The starting design is a 121-residue nanobody (VHH) modelled against the cupin type-1 domain of cupincin from rice (Oryza sativa subsp. japonica). Every structure and binding outcome described here is computed, not measured. Residues are numbered sequentially along each chain, not by an antibody scheme.

Target sequence: YHLGEESFRHWTRTRHGRFSVLERFPDEQVVGAAVGGYRVAVLEAAPRAFLQPSHYDADEVFYVKEGEGVIVLLREGRRESFCVREGDAMVIPAGAIVYSANTHSSKWFRVVMLLNPVSTPGHFEEYFPVGGDRPESFFSAFSDDVLQAAFNTRREELE

Starting nanobody: EVQLVESGGGTVQPGGSLRLSCEVSGTIRNVILVGWDRQAPGKQRELVATIIGDGIIFYADSVKGRFAISRDKDKNTVYLEMNNLKPEDTAVYYCDVDRKRSNPKRLEDSWGQGTQVTVSS

Predicted starting complex, target first:
């Protein structure tokens, strides 16, 4: 079974980043229900992008394909933080709130994600702490303008 | 060893203002993240505002435009200016500082005791 780039759907696409999810494997073309229950996704964050807090109803393993970043996990009143780079992998259990940033000034941060939904096989959702749908600021990198307006701070260079 | 002391909490009326301070003692080299979290009774702990790296700033949508995070490296202090406070801002506010350690990739995180903010009429 072969899936090219045309099989990815862009769930989120902005100038600060992209989140693309591979189409679900067709049942009649995939060996075993276990494989058909997984989803593959690609997360791409532009230089200095911030990915706001969210969680999935899926267990996740991600692999850093390119770049580096800071990952923060919030769960059950605990906070754990990591620096990750190209070649690193990380396991994030379902329900863990995660936020992250690409701290690099010029390189993209790209991760490949394997998701194992905990409720409905092959289906997962993203939840934001304040509720609602995926907000436009999911890939927010630039609050320099807000600081500049509030404190008369010179604006940083934009990408 | 790093110690965090939060201050500036209190009780205010809706629409009021408070300024939270977080004094950081000890060595603050290799600081990657500074920020403020909050936890209201019966709610999950949530990120309020953070500065990551050398200027990546994020505010939760519920506080954007009302709160301002800043850092004074000379005084080793992190601030949260809170304006136009609402009853839903009532929570314990926690200061966060994460530093890069030399050996493991896991950041060294530090928590304060928290400071109570209460917004009531």
């Amino acid at each position: 079974y072969h899936l090219g780039e045309e099989s990815f759907r862009h769930w989120t696409r902005t100038r600060h980043g992209r989140f693309s999810v591979l189409e679900r494997f067709p049942d009649e073309q995939v060996v075993g229900a276990a494989v058909g229950g997984y989803r593959v996704a690609v997360l791409e964050a532009a230089p200095r992008a911030f990915l706001q807090p969210s969680h999935y109803d899926a267990d996740e393993v991600f692999y850093v394909k390119e770049g580096e970043g800071v990952i923060v996990l919030l769960r059950e009143g605990r906070r754990e933080s990591f620096c990750v780079r190209e070649g690193d992998a990380m396991v994030i259990p379902a329900g863990a709130i995660v936020y992250s940033a690409n701290t690099h000034s010029s390189k993209w941060f790209r991760v490949v994600m394997l998701l194992n939904p905990v409720s409905t096989p092959g289906h997962f959702e993203e939840y934001f702490p304040v509720g609602g749908d995926r907000p436009e600021s999911f890939f927010s990198a630039f609050s320099d303008d807000v600081l500049q307006a509030a404190f008369n701070t010179r604006r940083e260079e934009l990408e | 060893e790093v110690q965090l002391v939060e201050s500036g909490g209190g009780t205010v009326q809706p629409g009021g203002s408070l300024r939270l301070s977080c004094e950081v003692s000890g060595t603050i080299r290799n600081v990657i993240l500074v920020g403020w979290d909050r936890q209201a009774p019966g709610k999950q702990r949530e990120l309020v505002a953070t500065i990551i790296g050398d200027g990546i700033i994020f505010y939760a949508d519920s506080v954007k435009g009302r709160f301002a995070i800043s850092r004074d490296k000379d005084k080793n202090t992190v601030y949260l200016e809170m304006n136009n406070l609402k009853p839903e801002d009532t929570a314990v506010y926690y200061c966060d500082v994460d530093r890069k350690r030399s050996n493991p990739k896991r950041l060294e995180d530090s928590w304060g005791q928290g400071t109570q903010v209460t917004v009531s009429s």

The nanobody sits on a surface made mostly of β-strands. In CDR2, Thr50, Ile52, Ile56 and Phe58 gather around target Phe50, while Asp54 forms a salt bridge with target Arg48. CDR3 lies along a target strand, where binder Lys105 and Leu107 make backbone hydrogen bonds with target Cys83 and Ser81. Binder Asp98, Lys105 and Arg106 add salt bridges to target Arg79, Asp88 and Glu80, respectively. This design is the first template, and any mutant that improves on the template replaces it.

## Mutant 1: Y59K + L107Q

Binder Tyr59 in CDR2 has no lasting target contact, whereas Leu107 rests against target Ser81, Phe82 and Cys83. The pair is predicted to be severely damaging, and the template stays. No reliable binding mode emerges. A polar glutamine may suit this largely nonpolar patch poorly, although the two mutations cannot be separated.

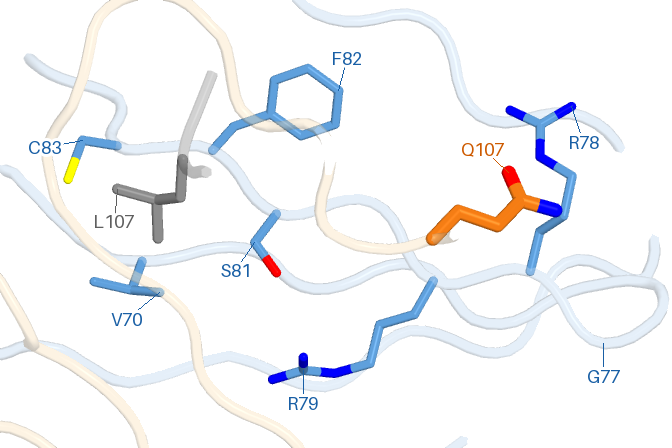
L107Q overlaid on the template pose near target Ser81, Phe82 and Cys83, with the old side chain gray, the new one orange and target residues blue. Dashes in these pictures mark polar contacts in a single prediction; the description keeps to bonds found in a majority of the models.

## Mutant 2: G53D + K105R

Binder Gly53 in CDR2 makes no persistent contact. Lys105 bonds to the backbone of target Cys83 and pairs with Asp88, close to the like-charged Arg85. This mutant is expected to enhance affinity and becomes the template.

In a shifted pose, Asp53 gains a salt bridge and a backbone hydrogen bond with target Arg48 and touches Thr103. Arg105 retains the lysine's interactions and also leans on target Arg85. The added charge pair is a plausible source of the gain, but neither mutation is tested alone.

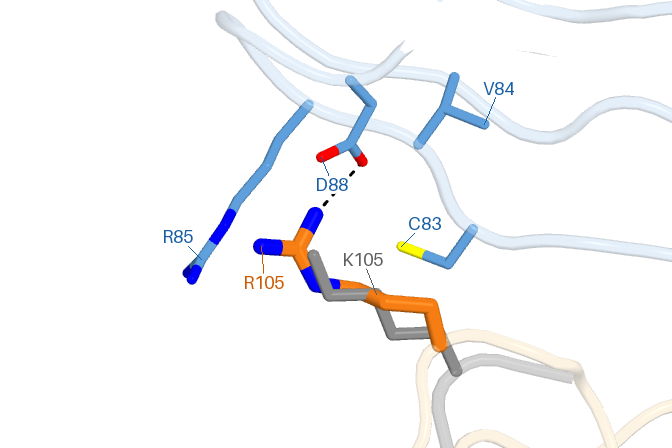
K105R with target Cys83, Val84, Arg85 and Asp88.

## Mutant 3: R105H + R106E

Both CDR3 arginines meet target acids: Arg105 pairs with Asp88, and Arg106 with Glu80 while lying against Phe82. A large loss of affinity is predicted, so both are retained.

The binder moves, leaving His105 grazing target Cys83 and Glu106 without a regular partner. Binder Leu107 also loses its backbone bond to target Ser81. Removing two positive charges and placing an acid near target Glu80 probably loosens the strand pairing.

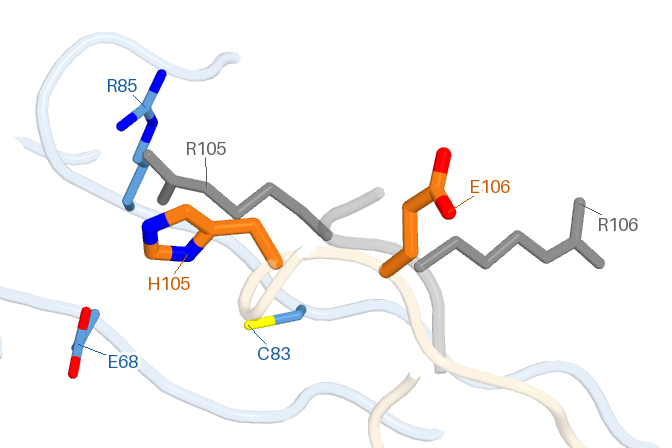
R105H + R106E near target Glu68, Cys83 and Arg85, with the template overlaid on the mutant pose.

## Mutant 4: L33F + I52M

Binder Leu33 in CDR1 brushes target Val72, Arg79 and Tyr99, and Ile52 nestles against target Phe50 and Ala101. These mutations are predicted to be highly damaging and are dropped. The binder cannot be placed with confidence. Both replacements remain hydrophobic, which suggests a problem of size or shape at one or both sites.

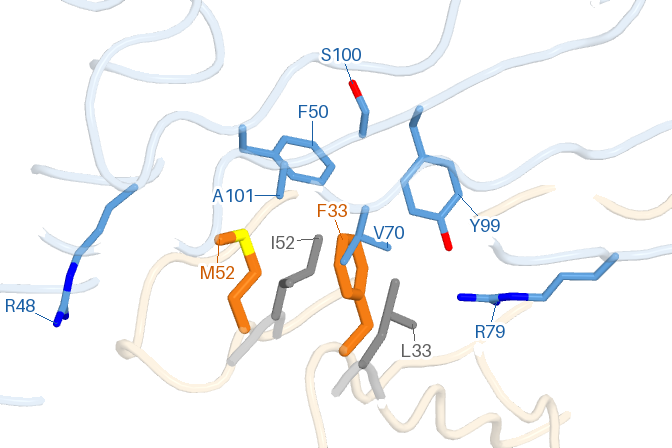
L33F + I52M among target Phe50, Val70, Arg79, Tyr99 and Ala101.

## Mutant 5: I56W + R106Y

Binder Ile56 touches target Arg48, Phe50, Ala101 and Thr103, while Arg106 engages target Glu80 and Phe82. The combination is expected to reduce affinity, and the template is unchanged.

The pose shifts: Trp56 keeps only target Arg48, and Tyr106 has no stable contact. Binder Asp53 loses its bonds to Arg48, and Ile52 leaves target Ala101. New framework contacts, from Asp37 to target Arg79 and from Arg45 to target Gly77, do not compensate. Tryptophan may be too bulky for the CDR2 cluster, and tyrosine cannot replace a salt bridge.

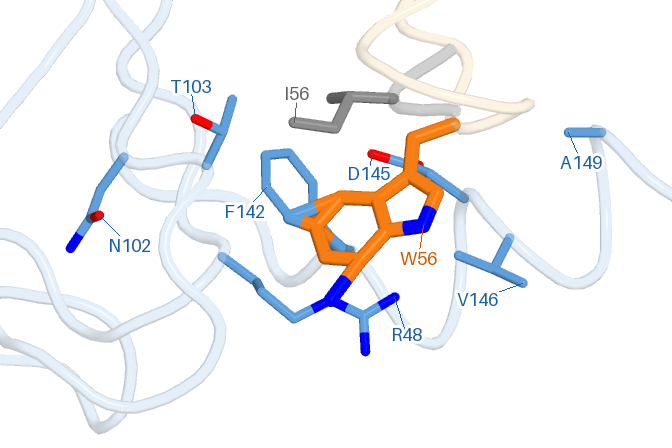
I56W with target Arg48, Thr103, Phe142 and nearby residues.

## Mutant 6: L33I + D98W

Binder Leu33 makes only glancing contacts, but Asp98 in CDR3 forms a salt bridge with target Arg79 and a hydrogen bond with Ser81. The mutant is predicted to be strongly damaging and is set aside. It yields no dependable complex. Exchanging a paired carboxylate for a large neutral ring is the likelier cause, though Ile33 may contribute.

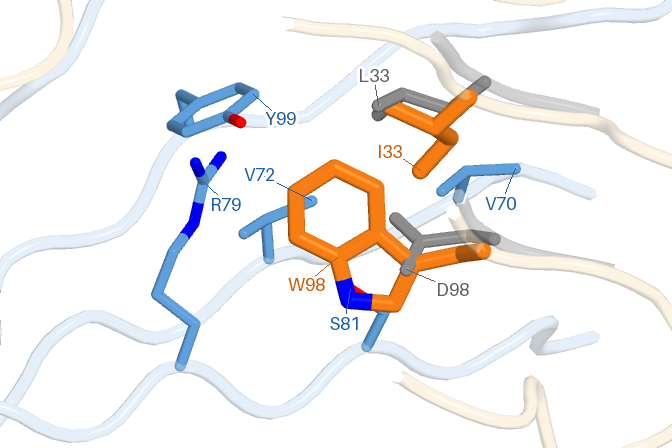
L33I + D98W with target Val70, Val72, Arg79, Ser81 and Tyr99.

## Mutant 7: G55V

Binder Gly55 in CDR2 lightly touches target Arg48. Valine here is expected to reduce affinity sharply, so glycine stays. No convincing pose is found, and so faint a contact does not explain the loss. A β-branched side chain may strain the loop.

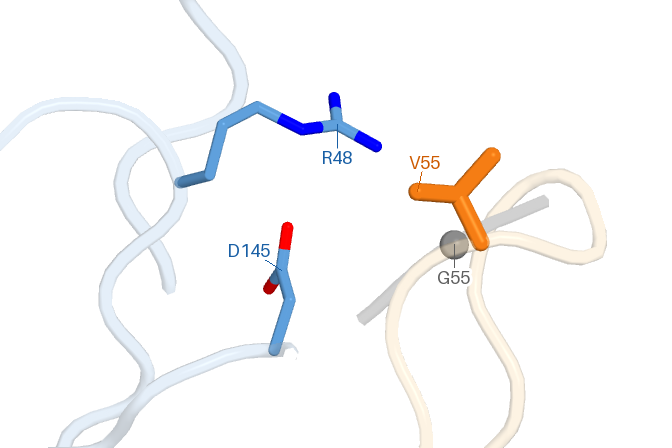
G55V overlaid on the template pose beside target Arg48 and Asp145.

## Mutant 8: D96E + K100R

In the template's CDR3, Asp96 forms a salt bridge with target Arg79, and Lys100 lies against target Cys83. Prediction marks the pair as severely damaging, and it is not adopted. The binding mode becomes uncertain. Since both charges are preserved, side-chain length or shape probably matters at one position at least.

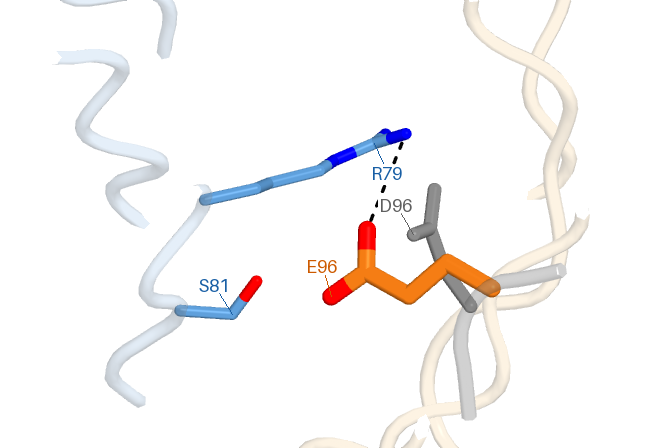
D96E with target Arg79 and Ser81.

## Mutant 9: L107Y

Binder Leu107 bonds to the backbone of target Ser81 and fits against Phe82 and Cys83. Tyrosine is predicted to be highly damaging, and the template holds. The mutant has no trustworthy pose. Together with the glutamine of mutant 1, this suggests that the site prefers a compact aliphatic side chain.

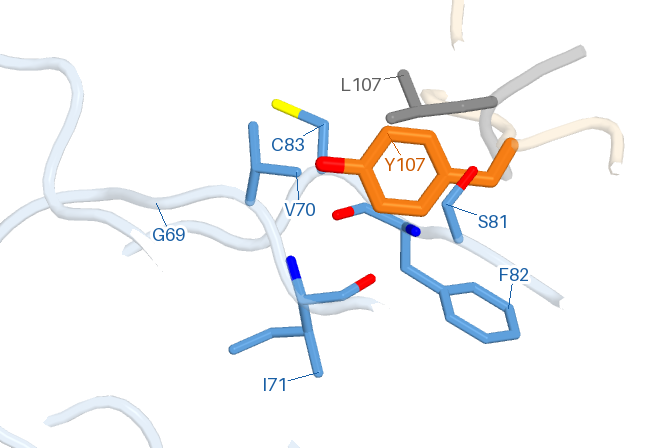
L107Y overlaid on the template pose near target Val70, Ser81, Phe82 and Cys83.

## Mutant 10: F58N

The ring of binder Phe58 contacts target Phe50, Gln52 and Pro53. Its replacement is expected to reduce affinity greatly and is discarded. No well-defined complex remains, probably because a small polar amide cannot cover the nonpolar surface of target Phe50 and Pro53.

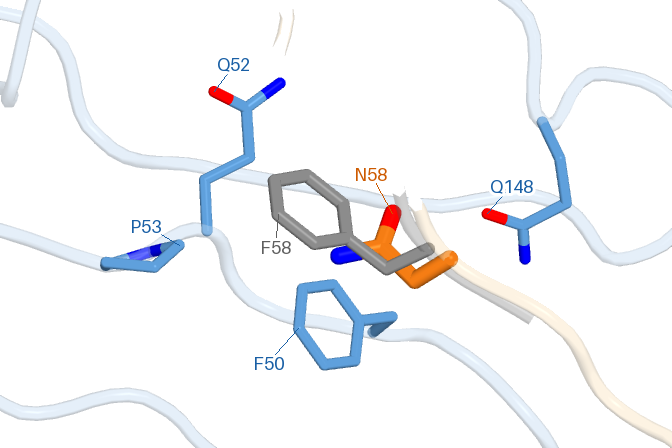
F58N overlaid on the template pose with target Phe50, Gln52 and Pro53.

## Mutant 11: L33E + G55D

Binder Leu33 skims target Val72, Arg79 and Tyr99, and Gly55 just reaches target Arg48. The two acids are predicted to be strongly damaging, and neither is kept. The binder's placement is unresolved. A nearby arginine evidently does not ensure that an acid helps: Glu33 might bury charge beside nonpolar groups, or Asp55 might repel the binder's own Asp53 and Asp54.

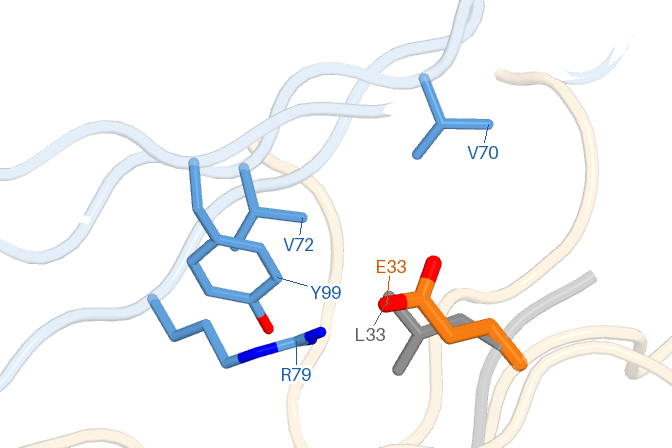
L33E overlaid on the template pose near target Val70, Val72, Arg79 and Tyr99.

## Mutant 12: I57F

Binder Ile57 in CDR2 has no consistent target contact. Phenylalanine is predicted to be advantageous, and this mutant becomes the template. The pose adjusts, and Phe57 meets Phe142 in a target loop. The gain belongs to this single mutation and likely reflects aromatic packing that extends the interface.

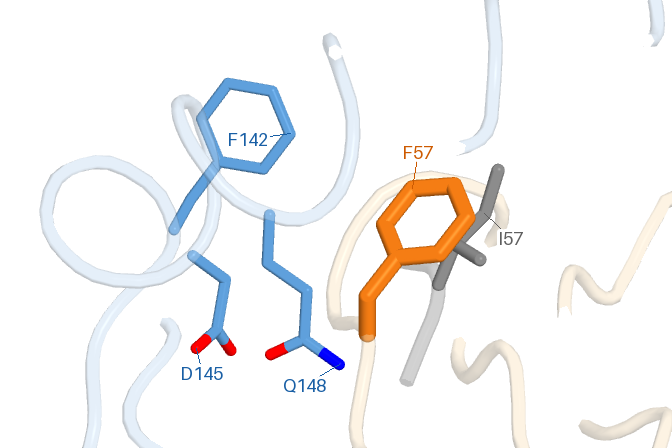
I57F with target Phe142, Asp145 and Gln148.

## Mutant 13: G55V

In the Phe57 template, binder Gly55 grazes target Arg48 and Phe142. Valine is again expected to reduce affinity greatly and is rejected.

Val55 presses against target Arg48 in a shifted pose, while binder Asp53 loses its packing and backbone hydrogen bond there, and Ile56 parts from target Ala101. Valine thus appears to gain its contact at the expense of its neighbours.

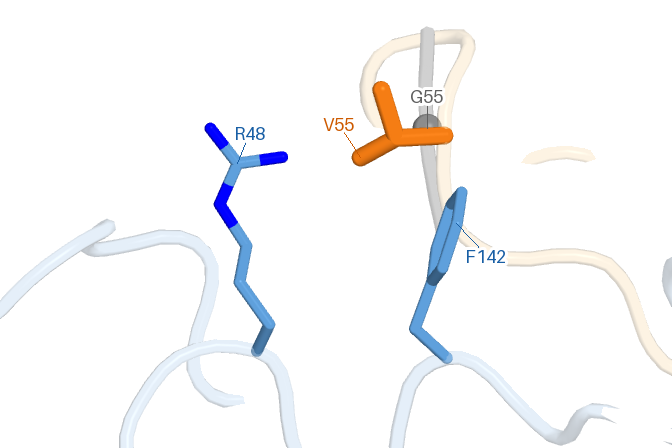
G55V with target Arg48 and Phe142.

## Mutant 14: G55S + D109E

Binder Gly55 still makes only marginal contact with target Arg48 and Phe142, as does Asp109 in CDR3 with target Arg79, Glu80 and Ser81. Together the mutations are expected to enhance affinity, and both enter the template.

Ser55 hydrogen-bonds to target Arg48. Glu109 lies against target Glu80 and bonds to Ser81, including its backbone. The pose also shifts, bringing binder Glu46 and Phe58 onto target Val130 and binder Asp61 into a backbone bond with it. Small, neutral serine may fit where valine does not, and glutamate probably supplies extra reach, but their separate contributions are unknown.

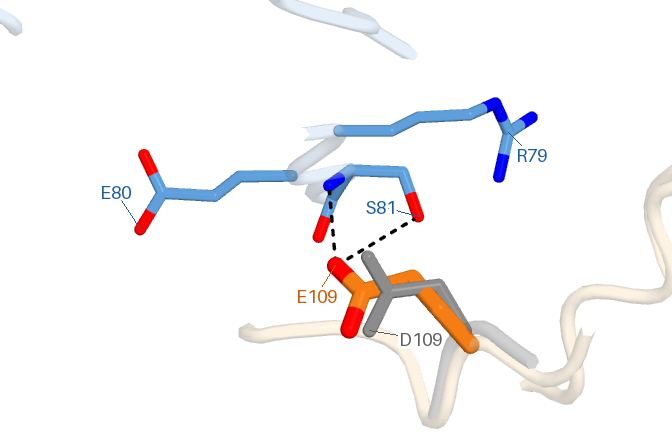
D109E with target Arg79, Glu80 and Ser81.

## Mutant 15: D53L + D98Y

Binder Asp53 and Asp98 form salt bridges with target Arg48 and Arg79, and Asp98 also bonds to target Ser81. Replacing both is predicted to be severely damaging, so the template stands. No credible pose results, plausibly because each target arginine loses a charged partner.

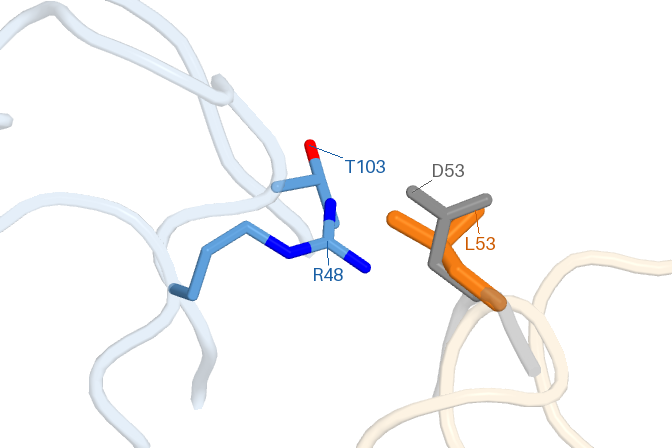
D53L overlaid on the template pose with target Arg48 and Thr103.

## The final design

The best design is mutant 14, which carries G53D + G55S + I57F + K105R + D109E. It is predicted to be far better than the starting nanobody, and its interface is modelled with confidence.

Final sequence: EVQLVESGGGTVQPGGSLRLSCEVSGTIRNVILVGWDRQAPGKQRELVATIIDDSIFFYADSVKGRFAISRDKDKNTVYLEMNNLKPEDTAVYYCDVDRKRSNPRRLEESWGQGTQVTVSS

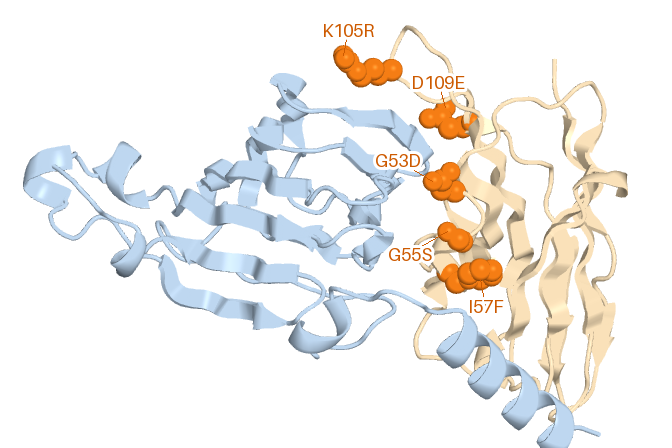
The whole final complex, with the target pale blue, the binder pale orange and side chains that differ from the start as orange spheres.

## What the predictions favor

In CDR2, the predictions favor hydrophobic packing around target Phe50 by binder Ile52, Ile56 and Phe58, with an aromatic ring at 57 reaching target Phe142. Single mutations support the choices at 57 and 58. Target Arg48 is best met by aspartate at binder position 53 and a small, neutral hydrogen-bonding residue at 55. The framework extends the site, with Asp61 bonding to target Val130 and pairing with Arg134.

In CDR3, they favor backbone pairing with target Ser81 and Cys83, leucine at binder position 107, and complementary charges: aspartates at 96 and 98 for target Arg79, and positive side chains at 105 and 106 for target Asp88 and Glu80. Glutamate at 109 adds hydrogen bonding to target Ser81.

The clearest binder mutations to avoid are valine at 55, asparagine at 58 and tyrosine at 107. With less certainty, because the evidence comes from paired mutations, the predictions also disfavor replacing Leu33, reshaping Ile52 or Ile56, lengthening Asp96 or Lys100, and removing the charges that form salt bridges.